The target is a CRAL-TRIO domain-containing protein from Chaetomiaceae.

Target sequence: MVRLKYGIHTVFISAMIDWPFSRLTAELLSILRDRYPDGLTASIRQPQLIPIPASDSDAKVAYALPKNPSDLAQGWKSINARETDVLGKKGVADMSSVAFAFLGPDADEAQPEFVVEVPVLEEEASLRGDDDQED

Starting design, a 66-residue minibinder: GPFPTAEELRRLLERVYGNDPDRLIERMLGGTHPIAFRIRSESEIDAFVRAIKAAIREFEEELRRQ

Co-folded model of the target and the binder:
Amino acid sequence: MVRLKYGIHTVFISAMIDWPFSRLTAELLSILRDRYPDGLTASIRQPQLIPIPASDSDAKVAYALPKNPSDLAQGWKSINARETDVLGKKGVADMSSVAFAFLGPDADEAQPEFVVEVPVLEEEASLRGDDDQED
Amino acid sequence: GPFPTAEELRRLLERVYGNDPDRLIERMLGGTHPIAFRIRSESEIDAFVRAIKAAIREFEEELRRQ
Repeated sequence: MVRLKYGIHTVFISAMIDWPFSRLTAELLSILRDRYPDGLTASIRQPQLIPIPASDSDAKVAYALPKNPSDLAQGWKSINARETDVLGKKGVADMSSVAFAFLGPDADEAQPEFVVEVPVLEEEASLRGDDDQED
Repeated sequence: GPFPTAEELRRLLERVYGNDPDRLIERMLGGTHPIAFRIRSESEIDAFVRAIKAAIREFEEELRRQ
């Protein structure tokens, strides 16, 4: 099981660690096209939709693991995976959080940017205790 | 479609949490922290339940910040 993250979205895929990334990408795109045909939201504060690639031949997806698995707010490190690389050999484990980004002709393919907005990863990562006002 | 309905997800969460899942499902499916998944077999249910629990915990952390 992997938790794929982009913007405000989380996609759960029952992937095996012996899968190639090409299989993960195919399953991810199938789910995204069915569920979010109008695109993805990068941030609740910036509601511009990011289009999902319409064709598998144009769909290049970059993946990243958390720099710190215990604190996703510290950011993401690109896996630099090839389509034939195996998930487990690139550090993807069961229940891993994995960021994704679309690489296209119009995007900067050299340096993918991973945009993830989750409650634990927000700017207040140093403010873990102030969220619970039990009084 | 191939995705669980809100009722199917509600019954799954009630079995595991005993919470008020309608508010959490509504927020997750169409709110500020949407999730998506596809269940292809019954053997995957326990893995999805674990993953959904993790997403709910992350979501509850955000709710406490309001």

All structures and outcomes here are computed predictions, and none has been checked by experiment.

## Mutant 1

R50K, F59L and E62G, all in the binder's third helix, are together predicted to be harmless but no improvement. Lysine keeps the positive charge at position 50, and with it the salt bridge to target D94. L59 rests against target P119, V120 and L121, where phenylalanine only grazed P119, but G62 gives up its own contact with P119. Gains and losses may cancel, and the starting design remains the running best.

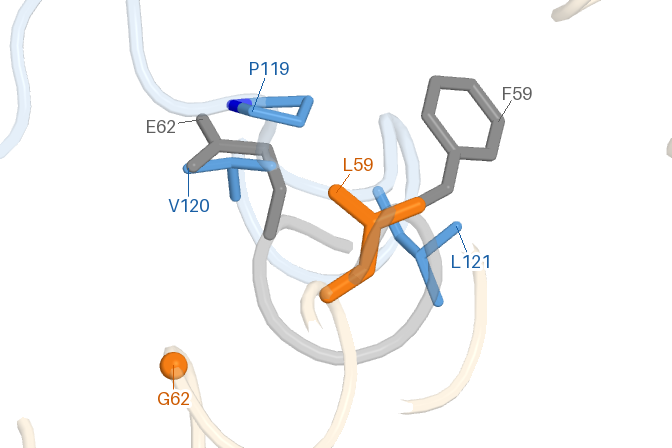
F59L and E62G near target P119, V120 and L121, with the old binder laid onto the new pose, old side chains in gray, new ones in orange and target residues in blue. Throughout, dashed lines are the polar contacts of just the one model drawn; the text follows the consensus of the predictions, so the two can differ.

## Mutant 2

With D22E in the second helix and P34R in the binder's strand, predicted affinity rises. Glutamate reaches one carbon farther than aspartate and forms a salt bridge with target R35, where D22 had no lasting partner.

P34 already lay against target I8 and H9 and paired with the backbone of T10. R34 adds a backbone hydrogen bond to I8, plausibly because it has the amide hydrogen that proline lacks. Either mutation could explain the gain, and both carry forward.

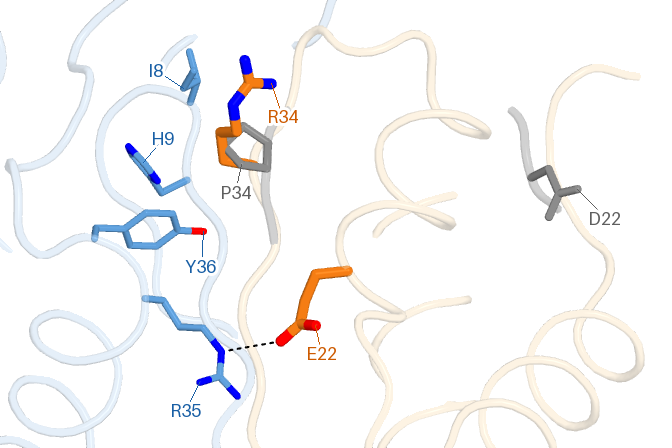
P34R and D22E with target I8, H9, R35 and Y36.

## Mutant 3

A51L and E58D, both in the third helix, come out far behind in the prediction and are dropped. No reliable bound structure emerges, so only the old contacts offer clues. A51 nestles among target M1, F12 and M95, where leucine may not fit. E58 forms salt bridges with target R3 and K5 and a hydrogen bond with S97, which the shorter aspartate may struggle to reach.

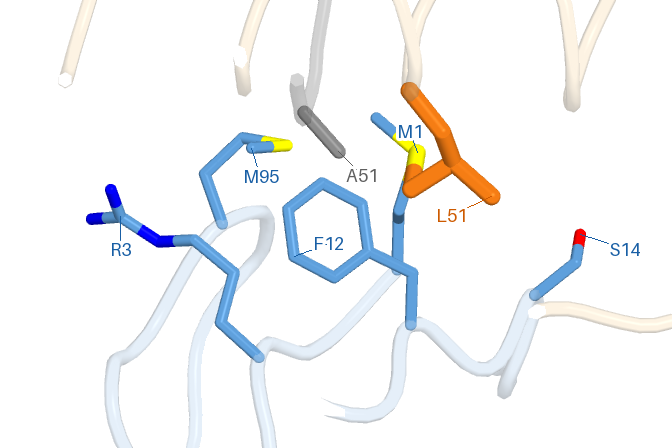
A51L among target M1, F12 and M95.

## Mutant 4

F37A and R38F, in the loop after the strand, score far below the running best and are discarded. The binder can no longer be placed with confidence. R38 had a salt bridge to target D34 and hydrogen bonds to S30, which a phenylalanine side chain cannot supply. Alanine at 37 also removes a ring that lay against target F12, so either loss could contribute.

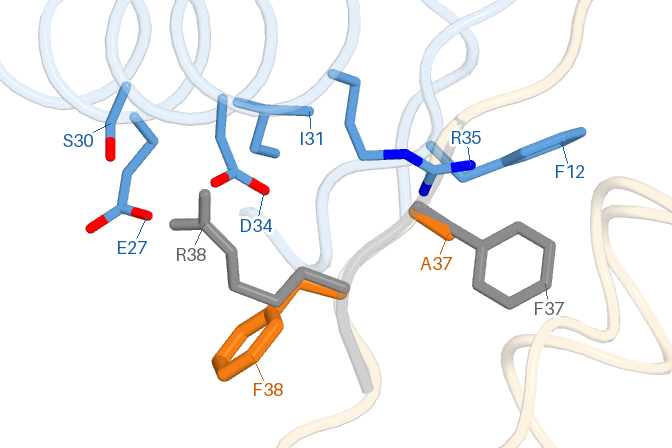
R38F and F37A with target F12, S30, I31, D34 and R35.

## Mutant 5

The loop mutations T32I and R40K, combined with F48A in the third helix, underperform in silico and are not kept. K40 preserves the salt bridge to target E27, but I32, lacking threonine's hydroxyl, loses a hydrogen bond to the backbone of target V120. F48 covered target M1, F12 and S14, whereas alanine only brushes M1. Positions 32 and 48 therefore look like the more probable causes.

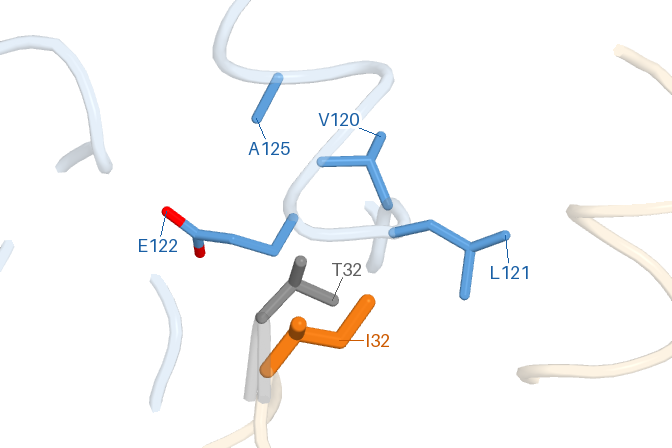
T32I beside target V120, L121 and E122.

## Mutant 6

Predicted affinity falls with I52A and A54E in the third helix, so the running best stands. Trimming I52 removes its contact with target F12, and binder F48, one turn away, loses touch with target M1 and F12. Position 54 exchanges a backbone hydrogen bond to target R3 for contact with M95, putting a charge beside a nonpolar side chain. Thinner packing around F12 is a plausible cause, though it is not tested separately.

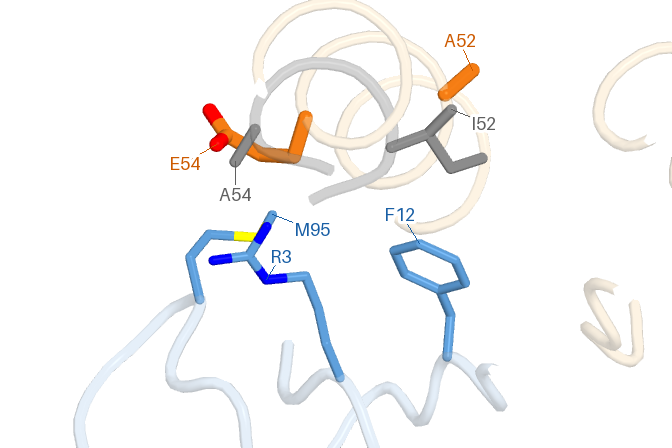
A54E and I52A with target R3, F12 and M95.

## Mutant 7

E26R in the second helix, with A55L and E58L in the third, is predicted to be very harmful, and none carries forward. The model finds no trustworthy complex. E26 only skimmed target Y36, which points suspicion toward the other two. Leucine at 55 may sit awkwardly against target F12, and leucine at 58 cannot replace glutamate's polar bonds to target R3, K5 and S97.

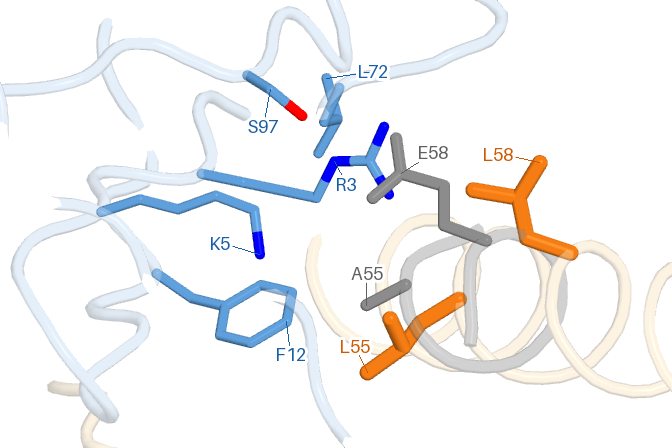
E58L and A55L near target R3, K5, F12 and S97.

## Mutant 8

R34P in the strand, plus F48Y and E60L in the third helix, scores far below the running best and is set aside. How this mutant would dock is uncertain. Proline cannot donate a backbone hydrogen bond to target I8, yet the starting design docked with proline here, so that seems an incomplete explanation. Tyrosine adds a hydroxyl where F48 met target M1, F12 and S14, and this may be hard to accommodate. E60 had no stable contact to lose.

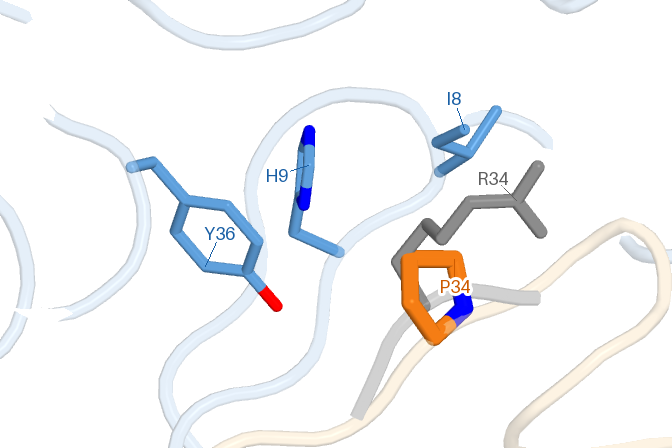
R34P beside target I8, H9 and Y36.

## Mutant 9

E58Q, F59W and L63A, toward the end of the third helix, come out ahead in the prediction and join the running best. The contacts do not readily explain why. Q58 touches target L72 in place of glutamate's bonds to R3, K5 and S97. W59 keeps target P119 but not V120 or L121, while A63 still reaches L121. One possible benefit lies nearby: binder E62 is no longer close to the like charge of target D71.

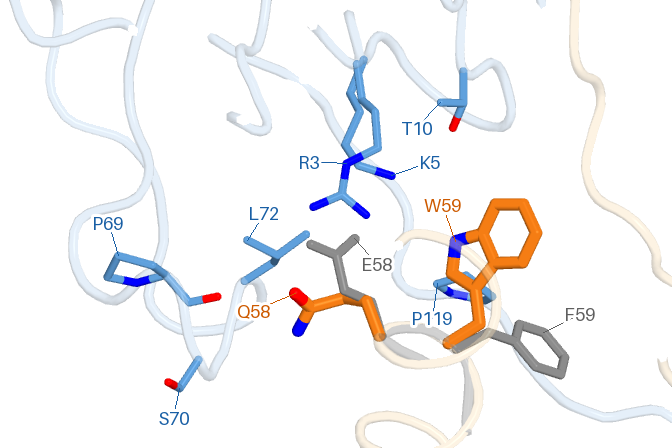
E58Q and F59W with target R3, K5, L72 and P119.

## Mutant 10

The loop mutations N19P and F37L, together with A54L in the third helix, outperform the running best in silico, and all three are kept. The binder shifts on the target, and its E44 gains a hydrogen bond to target S14. L54 trades a backbone hydrogen bond to target R3 for contact with M95, a good hydrophobic match. L37 leaves target F12 and hydrogen-bonds to R35 through its backbone. Position 19 makes no lasting contact before or after, so any effect there is probably indirect.

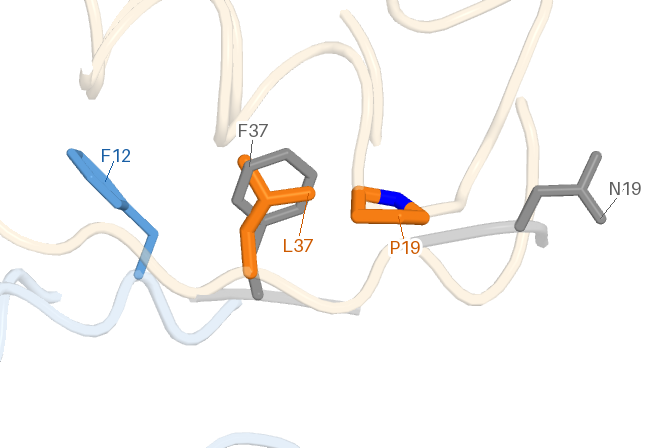
F37L and N19P, shown with target F12.

## Mutant 11

Predicted affinity falls sharply with F48Y, I52G and E62Q in the third helix, and they are dropped. Y48 retains the contacts with target M1, F12 and S14. Q62 keeps target V118 and swaps contact with L72 for a hydrogen bond to D71.

The clearest loss is at 52, where glycine hardly reaches target F12 and may also loosen the helix. That agrees with mutant 6, but F48Y also appeared in mutant 8 and remains a suspect.

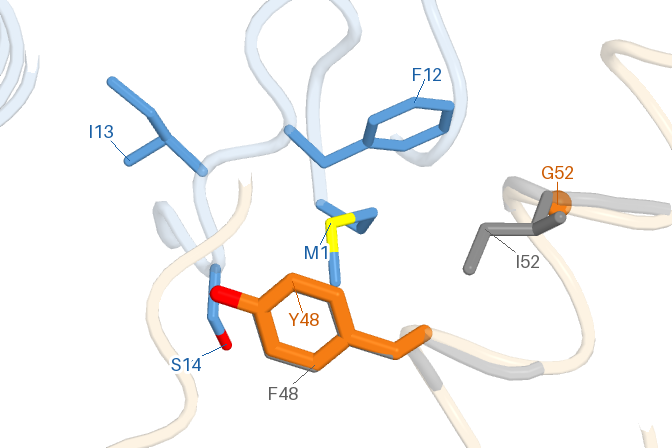
F48Y and I52G near target M1, F12 and S14.

## Mutant 12

L37F, which restores the original loop residue, scores about level with the running best, so leucine stays. The ring regains target F12 and the backbone bond to target R35 survives, but other contacts disappear, including binder E44's hydrogen bond to target S14. Since either residue serves here, the gain in mutant 10 more likely came from A54L, N19P or both.

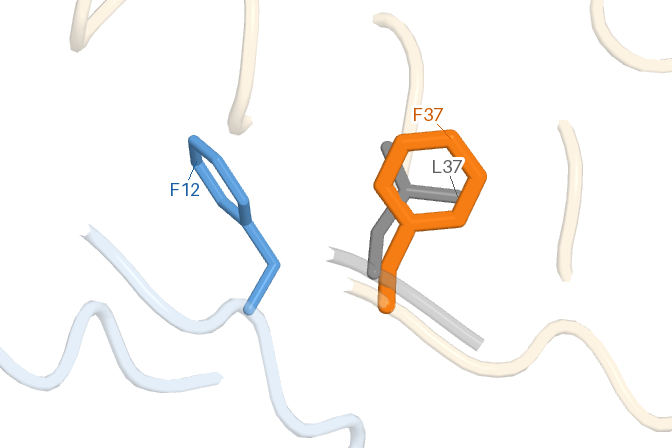
L37F next to target F12.

## Mutant 13

I35Q in the strand, with A51L and W59E in the third helix, underperforms by a wide margin in silico and is not retained. There is no dependable complex to inspect. I35 had leaned on target F12, and W59 on target T10 and P119, so polar replacements probably weaken that packing. A51L is shared with mutant 3, strengthening the suspicion of crowding without proving it.

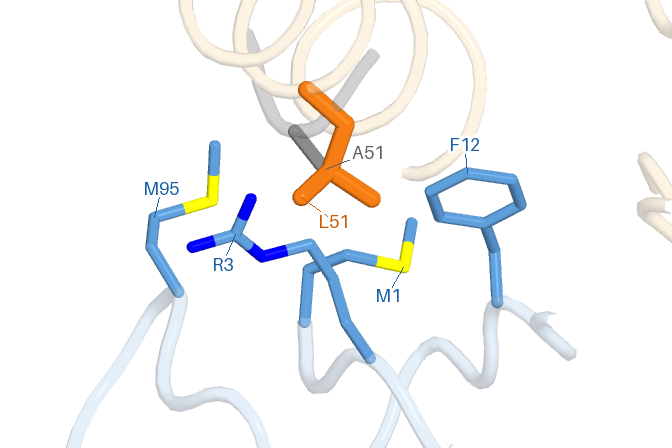
A51L with target M1, R3, F12 and M95.

## Mutant 14

H33K in the loop before the strand, plus A47P and L54K in the third helix, comes out far behind in the prediction, leaving the running best unchanged. The binder finds no convincing position. H33 had touched target I8, H9 and P119 and hydrogen-bonded to I8 and T10, a fit lysine may not reproduce. A47 made little contact, but proline could distort its helix, and K54 puts a charge where leucine met target M95.

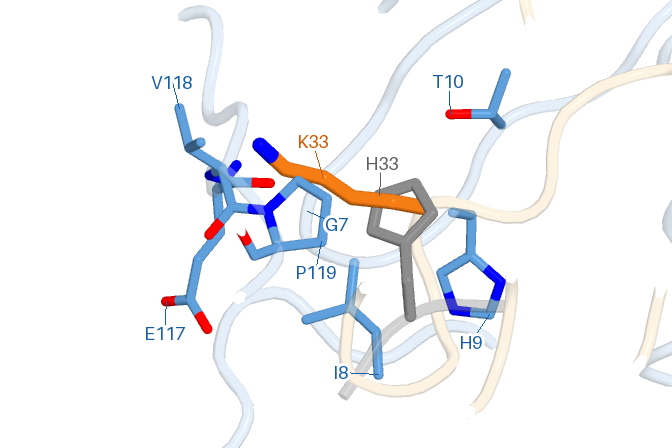
H33K near target I8, H9, T10 and P119, with the mutant laid onto the earlier design's pose.

## Mutant 15

H33Q, on its own in that same loop, is predicted to be helpful and is carried forward. Glutamine stays against target I8 and P119, but replaces histidine's hydrogen bonds to I8 and T10 with one to the backbone of E117. Binder W59 gains target F12, and binder Q66 engages target V118 and P119, although binder E44 loses its hydrogen bond to target S14. The flexible, neutral amide may let the binder settle better against the target's E117 to P119 stretch.

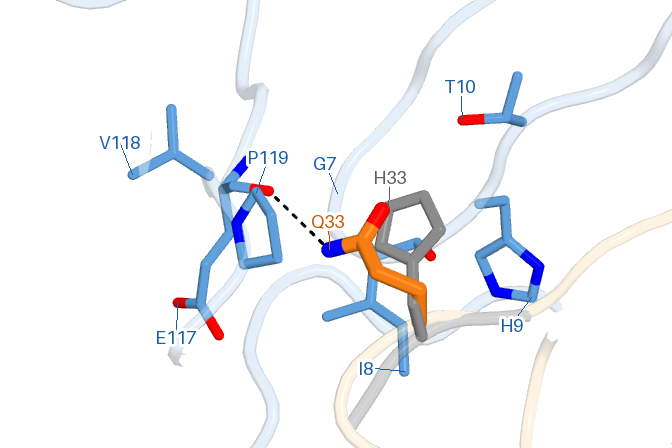
H33Q with target I8, T10, E117 and P119.

## Mutant 16

A55E and E62Q, in the third helix, score below the running best and are not adopted. Locally, both look attractive: E55 keeps target F12 and adds salt bridges to R3 and K5, while Q62 leaves target V118 and hydrogen-bonds to D71 and the backbone of L72. Elsewhere, however, binder Q33 loses target E117 and P119, and binder R40 comes close to the like charge of target R23. These costs, or placing a charge against F12, may outweigh the new bonds.

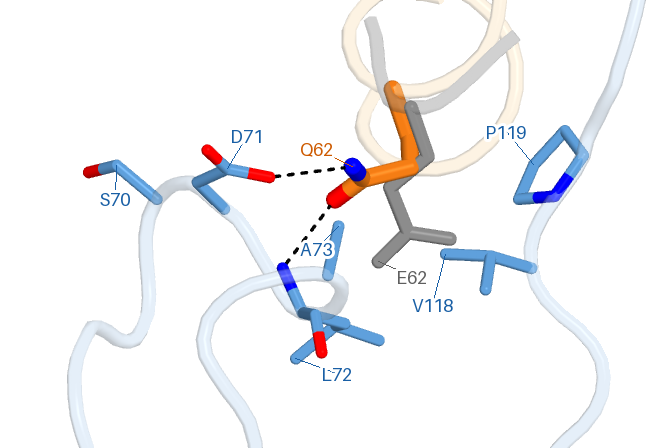
E62Q near target D71, L72, V118 and P119.

## The final design

Mutant 15 is the overall best. It carries N19P, D22E, H33Q, P34R, F37L, A54L, E58Q, F59W and L63A, comes out far ahead of the starting design in the prediction, and has a confidently modelled interface.

Final sequence: GPFPTAEELRRLLERVYGPDPERLIERMLGGTQRIALRIRSESEIDAFVRAIKLAIRQWEEEARRQ

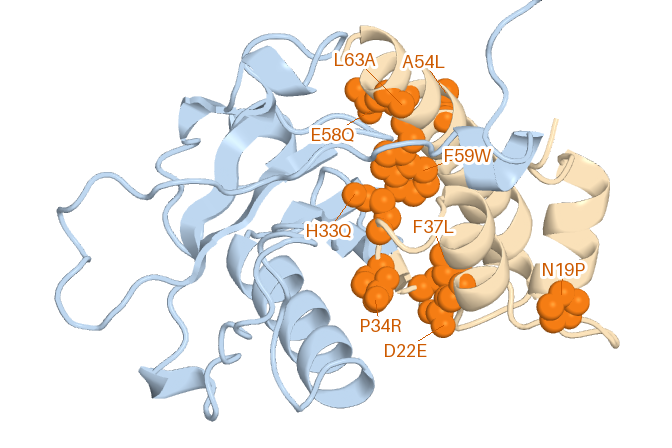
The whole final complex, with the target in pale blue, the binder in pale orange and side chains that differ from the start as orange spheres.

## What this target wants

The predictions favor a binder strand whose backbone, at positions 34 and 36, pairs with target I8, T10 and F12. Around target F12, M1 and M95, they favor hydrophobic side chains of matched size: bulky I35, F48, I52, L54 and W59, with small alanines at 51 and 55. Position 37 accepts leucine or phenylalanine.

Around that core, the favored design pairs opposite charges: binder E22, R38, R40 and R50 meet target R35, D34, E27 and D94, respectively. Neutral glutamine suits position 33, the only gain traced to a single mutation. It also serves at 58, where it ends up hydrogen-bonded to target R3, S97 and the backbone of P69.

The warnings are less certain, because they come from combined mutations. The predictions disfavor shrinking binder positions 48 or 52, tyrosine at 48, enlarging 51 or 55, charges at 54 or 59, hydrophobic residues at 38 or 58, and proline within the third helix. They also suggest that a new salt bridge is worth adding only if the rest of the interface stays in place.